# Side-chain substitutions in a minibinder against a Streptomyces activator domain

The target was a bacterial transcriptional activator domain-containing protein from Streptomyces.

Target sequence: MNHCENVDHDRVLRARTLLLGSGTINVHEEIDAYRVLTGVSPVVYLPRLARALLEFGTSGPRNPATRLPVLSEAAAAAERMDTAEPGRAPLLLEILEARREELHALGRTEEALAVGEEMARAAGEGPGTPGGGPGTPGGGPGTPGRRTV

Starting binder sequence: NSDEIVKIGGGYYRVKGFSWDDIPYLIKRLAYKIKQLKKTIKKYKSGEISKEEFKKQADSILIDIIEITILLILVLKEAIKAN

The predicted pose of the binder on its target:
Amino acid sequence: MNHCENVDHDRVLRARTLLLGSGTINVHEEIDAYRVLTGVSPVVYLPRLARALLEFGTSGPRNPATRLPVLSEAAAAAERMDTAEPGRAPLLLEILEARREELHALGRTEEALAVGEEMARAAGEGPGTPGGGPGTPGGGPGTPGRRTV
Amino acid sequence: NSDEIVKIGGGYYRVKGFSWDDIPYLIKRLAYKIKQLKKTIKKYKSGEISKEEFKKQADSILIDIIEITILLILVLKEAIKAN
Repeated sequence: MNHCENVDHDRVLRARTLLLGSGTINVHEEIDAYRVLTGVSPVVYLPRLARALLEFGTSGPRNPATRLPVLSEAAAAAERMDTAEPGRAPLLLEILEARREELHALGRTEEALAVGEEMARAAGEGPGTPGGGPGTPGGGPGTPGRRTV
Repeated sequence: NSDEIVKIGGGYYRVKGFSWDDIPYLIKRLAYKIKQLKKTIKKYKSGEISKEEFKKQADSILIDIIEITILLILVLKEAIKAN
């Protein structure tokens, strides 16, 4: 009866035990452990899941067609993070940049452009963009004489 | 460096490690959750949320605080071990 309505505590215990260990870890098992633990605490484990997927998608498989689904899952995980989390926007931007690079490598240029537009929106609207204030005057389009030198 | 993923046979493996950037990141996230808990307590004291809603929100925030604290301890232990 309780098994139908409860979080699978055996899966949670095994995931936690795997992550608490030292040494070498199978990357697929690590990612699956984070997937399980997002059910316990999305706040804590969505960033870990997204980071693990990003690292695997950029450093594991060599084929862009294999990397891209991994990076798409990473982006989905980062998007599920609370929008008020300060690390959300930087992590999402890293993942979107990696996705854009793989789309270019596959010749999917229009999709890469759409990702670039998504990156621009995420960078401009994220709560983690404090530097947009005083730090962007010198490159403005209204000072062409300075820019041409 | 110790985060490099290698293919061994049919699987992908990495050495567990830490990043010095994880520590301030987890501390910031812990502070954020503590701030959320303070806000939830204020809402309950002001009557903005019910006792049942307070228990639900506070339990969730406390679970998050516990999990962040566990991860922070583990990251610090790996940092001490590696250095």

All structures and binding effects described here were calculated, not measured.

## Round 1: I5L, Y13K and E67R

In the starting binder, loop residue I5 lay against target V27, F56 and S59, and strand residue Y13 against target T24 and N26. E67, in the binder's second helix, formed a salt bridge with target R16, hydrogen-bonded to Y45 and touched V40, S41 and V44.

Replacing all three gave a far poorer predicted binder, with no reliable pose. Arginine at 67 would face another positive charge in target R16, a plausible cause, although the other substitutions may have contributed.

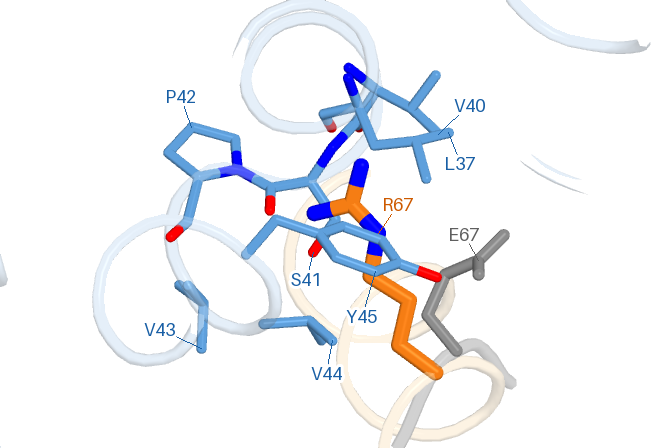
Binder substitution E67R near target V40, S41, V44 and Y45, with the old side chain gray, the new one orange and target residues blue. Only one of the repeated predictions is pictured each time, with dashes for its possible hydrogen bonds; the text follows the consensus of the predictions, so the two can differ.

## Round 2: K16R, D22T and Y32L

The binder's loop residue K16 hydrogen-bonded to the target backbone at L18, L19, G21 and G23. In its first helix, D22 paired with target R48, while Y32 had no lasting contact.

The calculation strongly disfavored this variant and could not place it confidently. Arginine's broad guanidinium group may fit poorly where lysine's compact amine met backbone carbonyls, but that effect was not isolated.

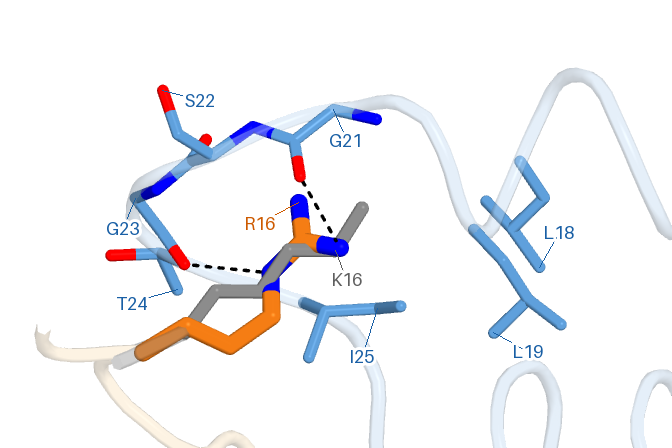
Binder substitution K16R beside target L18, L19, G21 and G23.

## Round 3: R14Q, K16L and Y32L

R14, on the binder's second strand, made a backbone hydrogen bond with target I25, leaned on V27 and paired with E30. It was replaced along with the backbone-binding K16 and the uninvolved Y32.

The variant scored far below the starting design and lacked a dependable pose. Glutamine cannot form a salt bridge, and leucine's side chain cannot donate hydrogen bonds, so two neighboring polar anchors were probably weakened together.

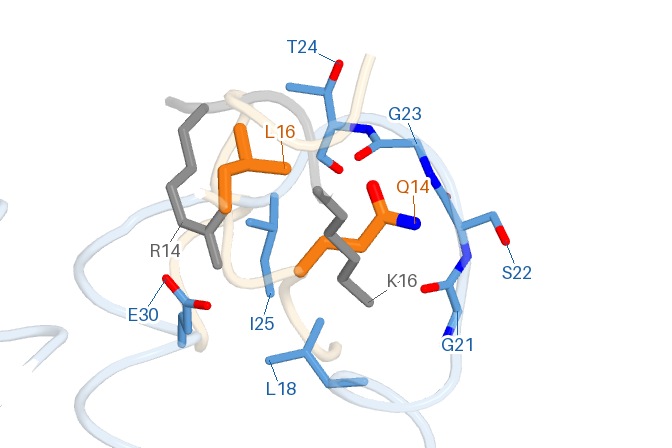
Binder substitutions K16L and R14Q near target L18, G21, G23, I25 and E30.

## Round 4: Y12E, R14N and I61L

Binder Y12 joined target V27 through a backbone hydrogen bond and rested against V27, F56, G60 and P61. Its strand neighbor R14 supplied the bridge to target E30, whereas binder I61, in the second helix, made no steady contact.

This combination was predicted to bind much more weakly, and its placement was uncertain. Glutamate would put a charge on a largely nonpolar patch, and the short, neutral asparagine could not replace the ion pair.

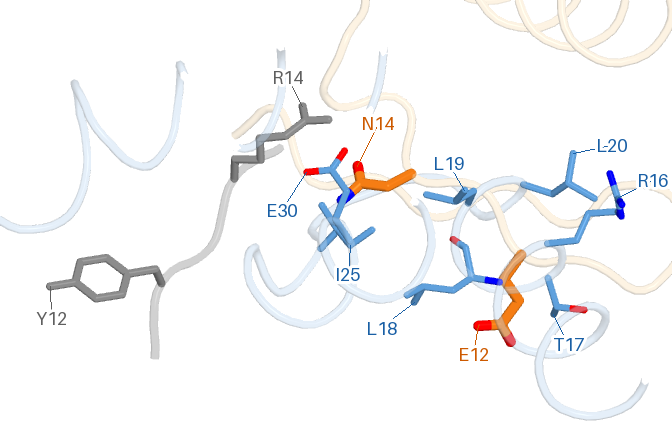
Binder substitutions Y12E and R14N, shown with target L18, L19, I25 and E30.

## Round 5: L71D

L71, in the binder's second helix, nestled against target V44, Y45 and R48.

Aspartate here was heavily disfavored by the calculation, and no credible complex emerged. The site probably needed nonpolar bulk: burying a carboxylate is costly, and the nearby target R48 apparently offered too little compensation.

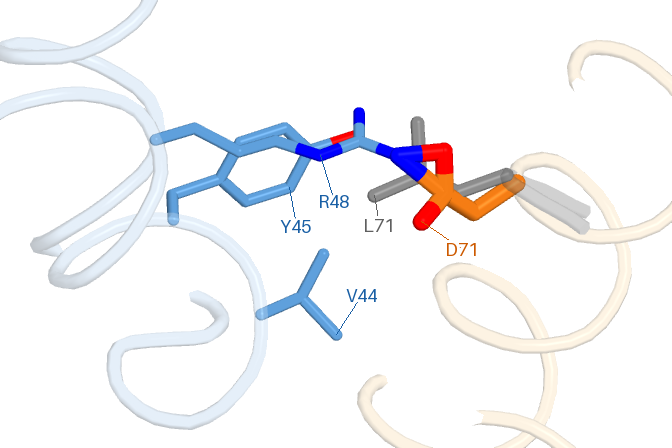
Binder substitution L71D beside target V44, Y45 and R48.

## Round 6: R14D, D22G and Y32K

These substitutions replaced binder R14 and D22, the partners of target E30 and R48, and the non-contacting Y32.

The result was a much poorer predicted binder without a trustworthy pose. Aspartate at 14 could repel target E30, and glycine could loosen the binder's first helix, but their shares could not be separated.

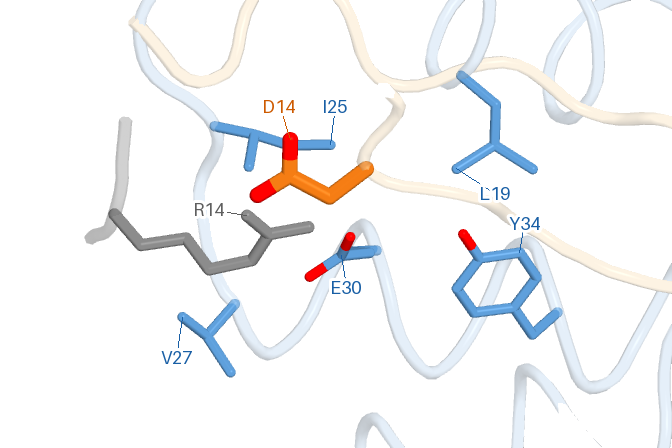
Binder substitution R14D near target I25, V27 and E30.

## Round 7: Y13F, V15I and E67F

On the binder's strand, Y13 covered target T24 and N26, and V15 only grazed G23 and T24. Helical E67 made its polar links to target R16 and Y45.

The variant fell far below the starting design in predicted binding, with no well-defined pose. The strand substitutions were conservative, which cast suspicion on phenylalanine at 67, a ring unable to reproduce either link.

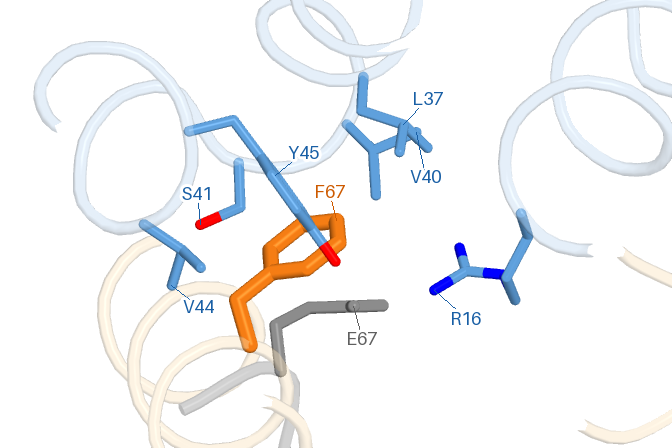
Binder substitution E67F among target R16, V40, S41, V44 and Y45.

## Round 8: E67V

Binder E67, which reached across target V40, S41 and V44 to bond with R16 and Y45, was now replaced alone.

Valine was predicted to bind far more weakly, and the complex could not be modelled reliably. Losing this glutamate was therefore sufficient to undo the prediction. Since arginine and phenylalanine had also appeared only in much poorer variants, the carboxylate itself was probably what mattered.

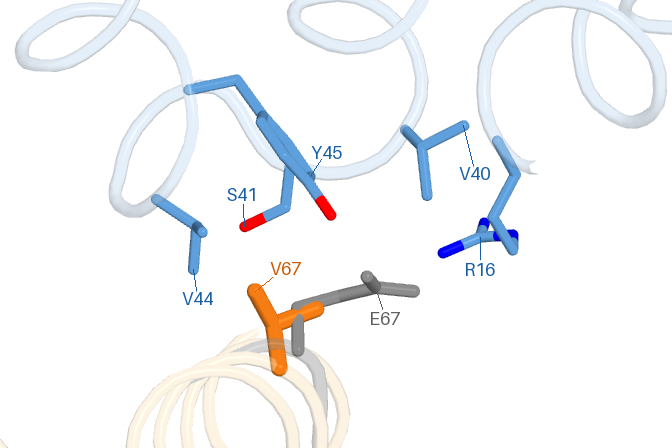
Binder substitution E67V near target R16, V40, S41, V44 and Y45.

## Round 9: D22W

D22, in the binder's first helix, formed a salt bridge with target R48.

The tryptophan variant was a far better predicted binder and became the current lead. W22 lay against target R48 in a shifted pose. Binder D21 took over the salt bridge, and binder Y25 gained packing and a hydrogen bond to the backbone of target V44, while binder I5 and K16 gave up some contacts. An indole ring suits arginine's flat, positive head and aliphatic stem, which may have helped seat the helix.

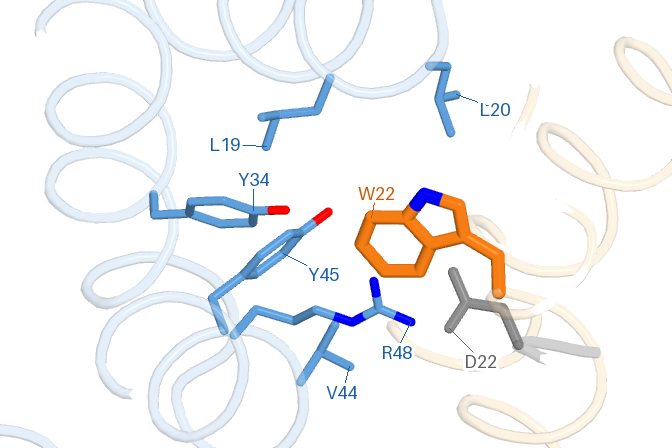
Binder substitution D22W near target L20, V44, Y45 and R48.

## Round 10: V75A

V75, in the binder's second helix, only brushed target L20.

Alanine scored below the current lead, and valine was kept. A75 brushed the same residue, so the contacts did not explain the decline.

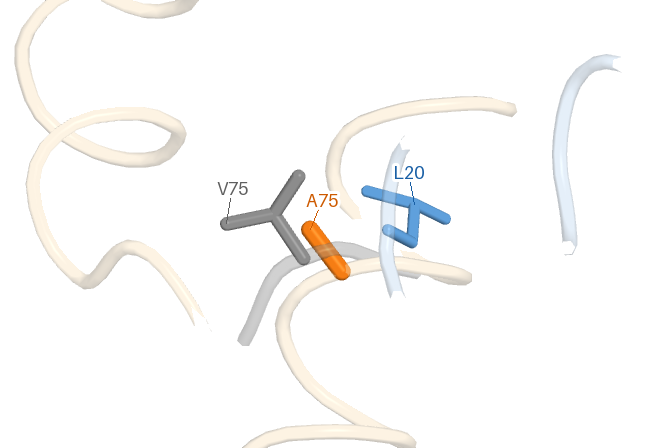
Binder substitution V75A beside target L20.

## Round 11: Y12F, R29Y and Q36A

Binder Y12 sat on target V27, F56, G60 and P61. In the binder's first helix, R29 touched target V43 and paired with E85, and Q36 hydrogen-bonded to target D82.

The calculation disfavored the trio by a wide margin. F12 preserved the tyrosine's contacts, but Y29 offered E85 only a hydrogen bond, and A36 lost touch with the target. The bridge from binder D21 to target R48 also disappeared. Weaker pairing with the target's acidic loop seemed a likelier cause than the missing hydroxyl at 12.

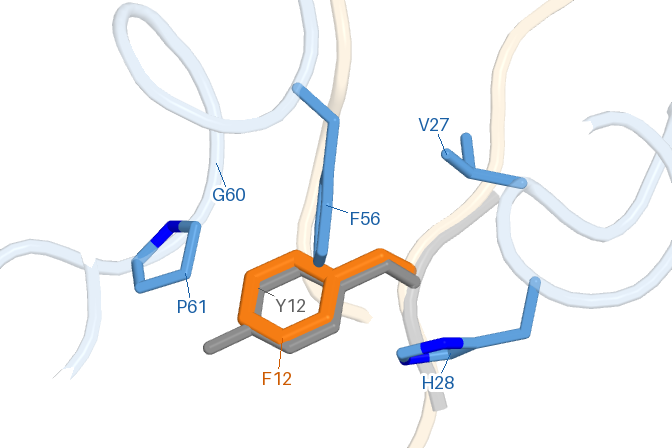
Binder substitution Y12F against target V27, F56, G60 and P61.

## Round 12: D21Q, K33L and L74M

In the binder's first helix, D21 paired with target R48 and K33 touched target V43. L74, in the second helix, just reached target R16 and L20.

This variant was predicted to bind more tightly and became the current lead, retaining W22. Q21 made no steady contact, L33 stayed on V43, and M74 settled against R16 and L20. Binder R29 and D64 regained hydrogen bonds to the target's V43 backbone and S41, while the bond from binder Q36 to target D82 was lost. Methionine's reach and leucine's nonpolar match to valine may both have helped, though neither was tested alone.

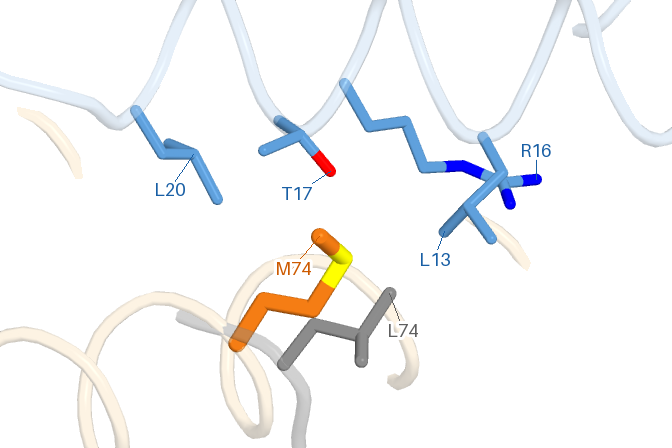
Binder substitution L74M near target L13, R16, T17 and L20.

## Round 13: Y13Q, L33Y and V75I

In the current lead, binder Y13 rested on target T24 and N26, L33 on target V43, and V75 on target L20.

Predicted binding was much weaker, and the binder adopted a different pose. Q13 and I75 had no stable contacts, and Y33 hardly reached V43. Losing the strand's ring or crowding the helices could have displaced the binder.

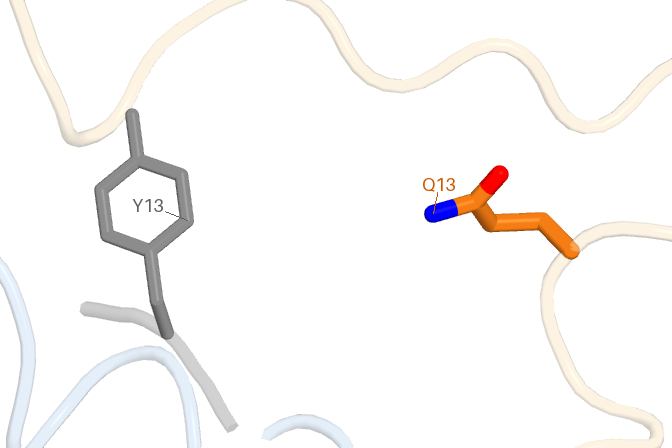
Binder substitution Y13Q, with the earlier binder superimposed on the variant's pose.

## Round 14: R14K

Binder R14 bonded to the backbone of target I25, touched V27 and paired with E30.

Lysine scored about level with the current lead, which kept its arginine. K14 retained those interactions and added packing on I25 and a bridge to target E55, while binder K16 lost its bond to target G21. Either long, positive side chain appeared adequate.

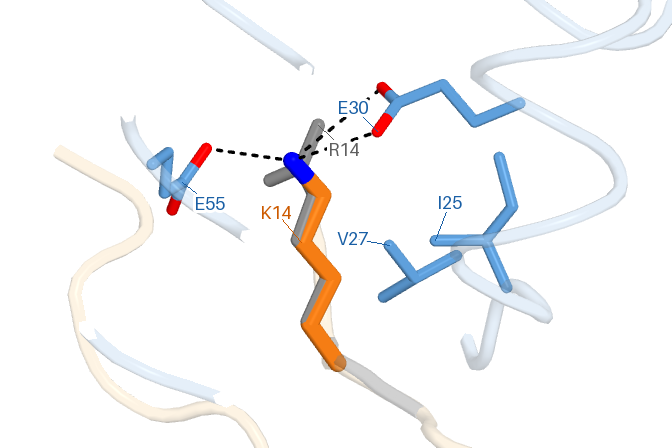
Binder substitution R14K among target I25, V27, E30 and E55.

## Round 15: K16I, V75E and E78N

Binder K16 hydrogen-bonded to the target backbone at L19, G21 and G23. In the binder's second helix, V75 contacted target L20, and E78 skimmed it.

The variant was a far poorer predicted binder with no convincing pose. Isoleucine lacked the amine that engaged the target backbone, and glutamate at 75 would set a charge beside leucine. Either might have been responsible.

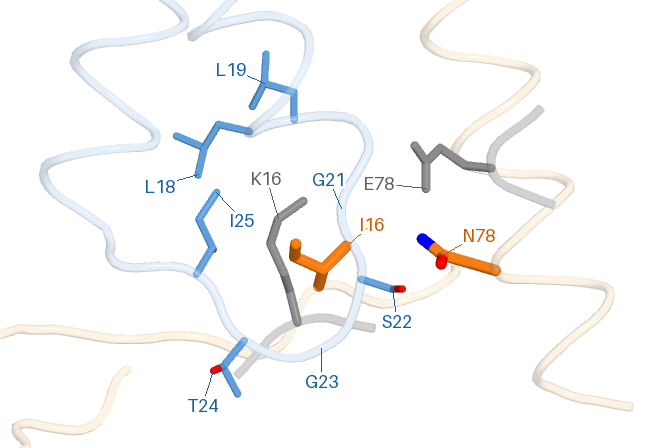
Binder substitutions K16I and E78N, shown with target L19, G21, G23 and I25.

## Round 16: W22D, Q36K and M74Y

Binder W22 lay against target L20 and R48, Q36 was marginally in touch with target D82 and A84, and M74 covered target R16 and L20.

The variant scored below the current lead, in a shifted pose. D22 and K36 formed salt bridges with target R48 and D82, respectively. Y74 kept L20 and bonded to the target's G21 backbone but no longer packed on R16, and binder Y12, Y13 and K16 each lost a contact. The new ion pairs apparently did not repay the lost packing, consistent with round 9.

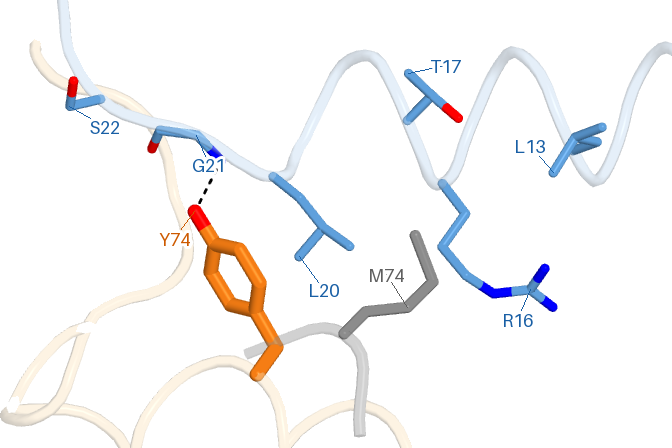
Binder substitution M74Y near target R16, L20, G21 and S22.

## The final design

The best design was the round 12 lead, carrying D21Q, D22W, K33L and L74M. It had a confidently modelled interface and was predicted to bind far more tightly than the starting design.

Final binder sequence: NSDEIVKIGGGYYRVKGFSWQWIPYLIKRLAYLIKQLKKTIKKYKSGEISKEEFKKQADSILIDIIEITILLIMVLKEAIKAN

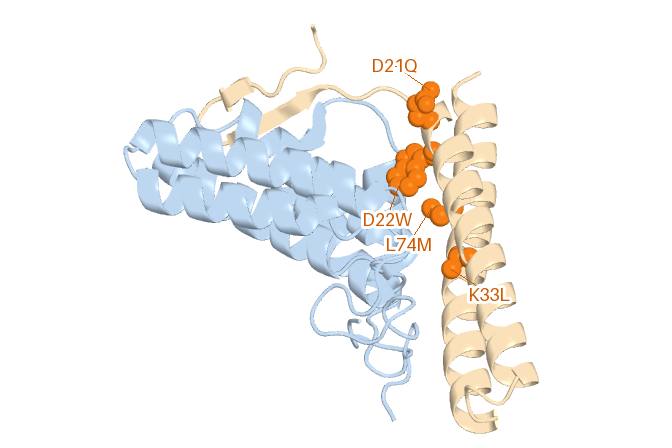
The final complex, with the target pale blue, the binder pale orange and side chains that differ from the start as orange spheres.

## What the predictions favored against this target

The clearest preferences came from single substitutions in the binder's helices: tryptophan at 22 against target R48, glutamate at 67 for target R16 and Y45, and nonpolar leucine at 71 beside target Y45. Valine at 75, next to target L20, was preferred to alanine.

The binder's strand paired with target I25 and V27 through its backbone and accepted arginine or lysine at 14, facing target E30. Combined substitutions gave weaker support for aromatic rings at 12 and 13, lysine at 16 for the target's backbone carbonyls, arginine at 29 for target E85, leucine at 33 on target V43, and methionine at 74 across target R16 and L20.

The predictions argued against removing the carboxylate at 67, placing one at 71, or giving up the positive charge at 14. They also cautioned against trading close packing for extra salt bridges, which on exposed surfaces must compete with water.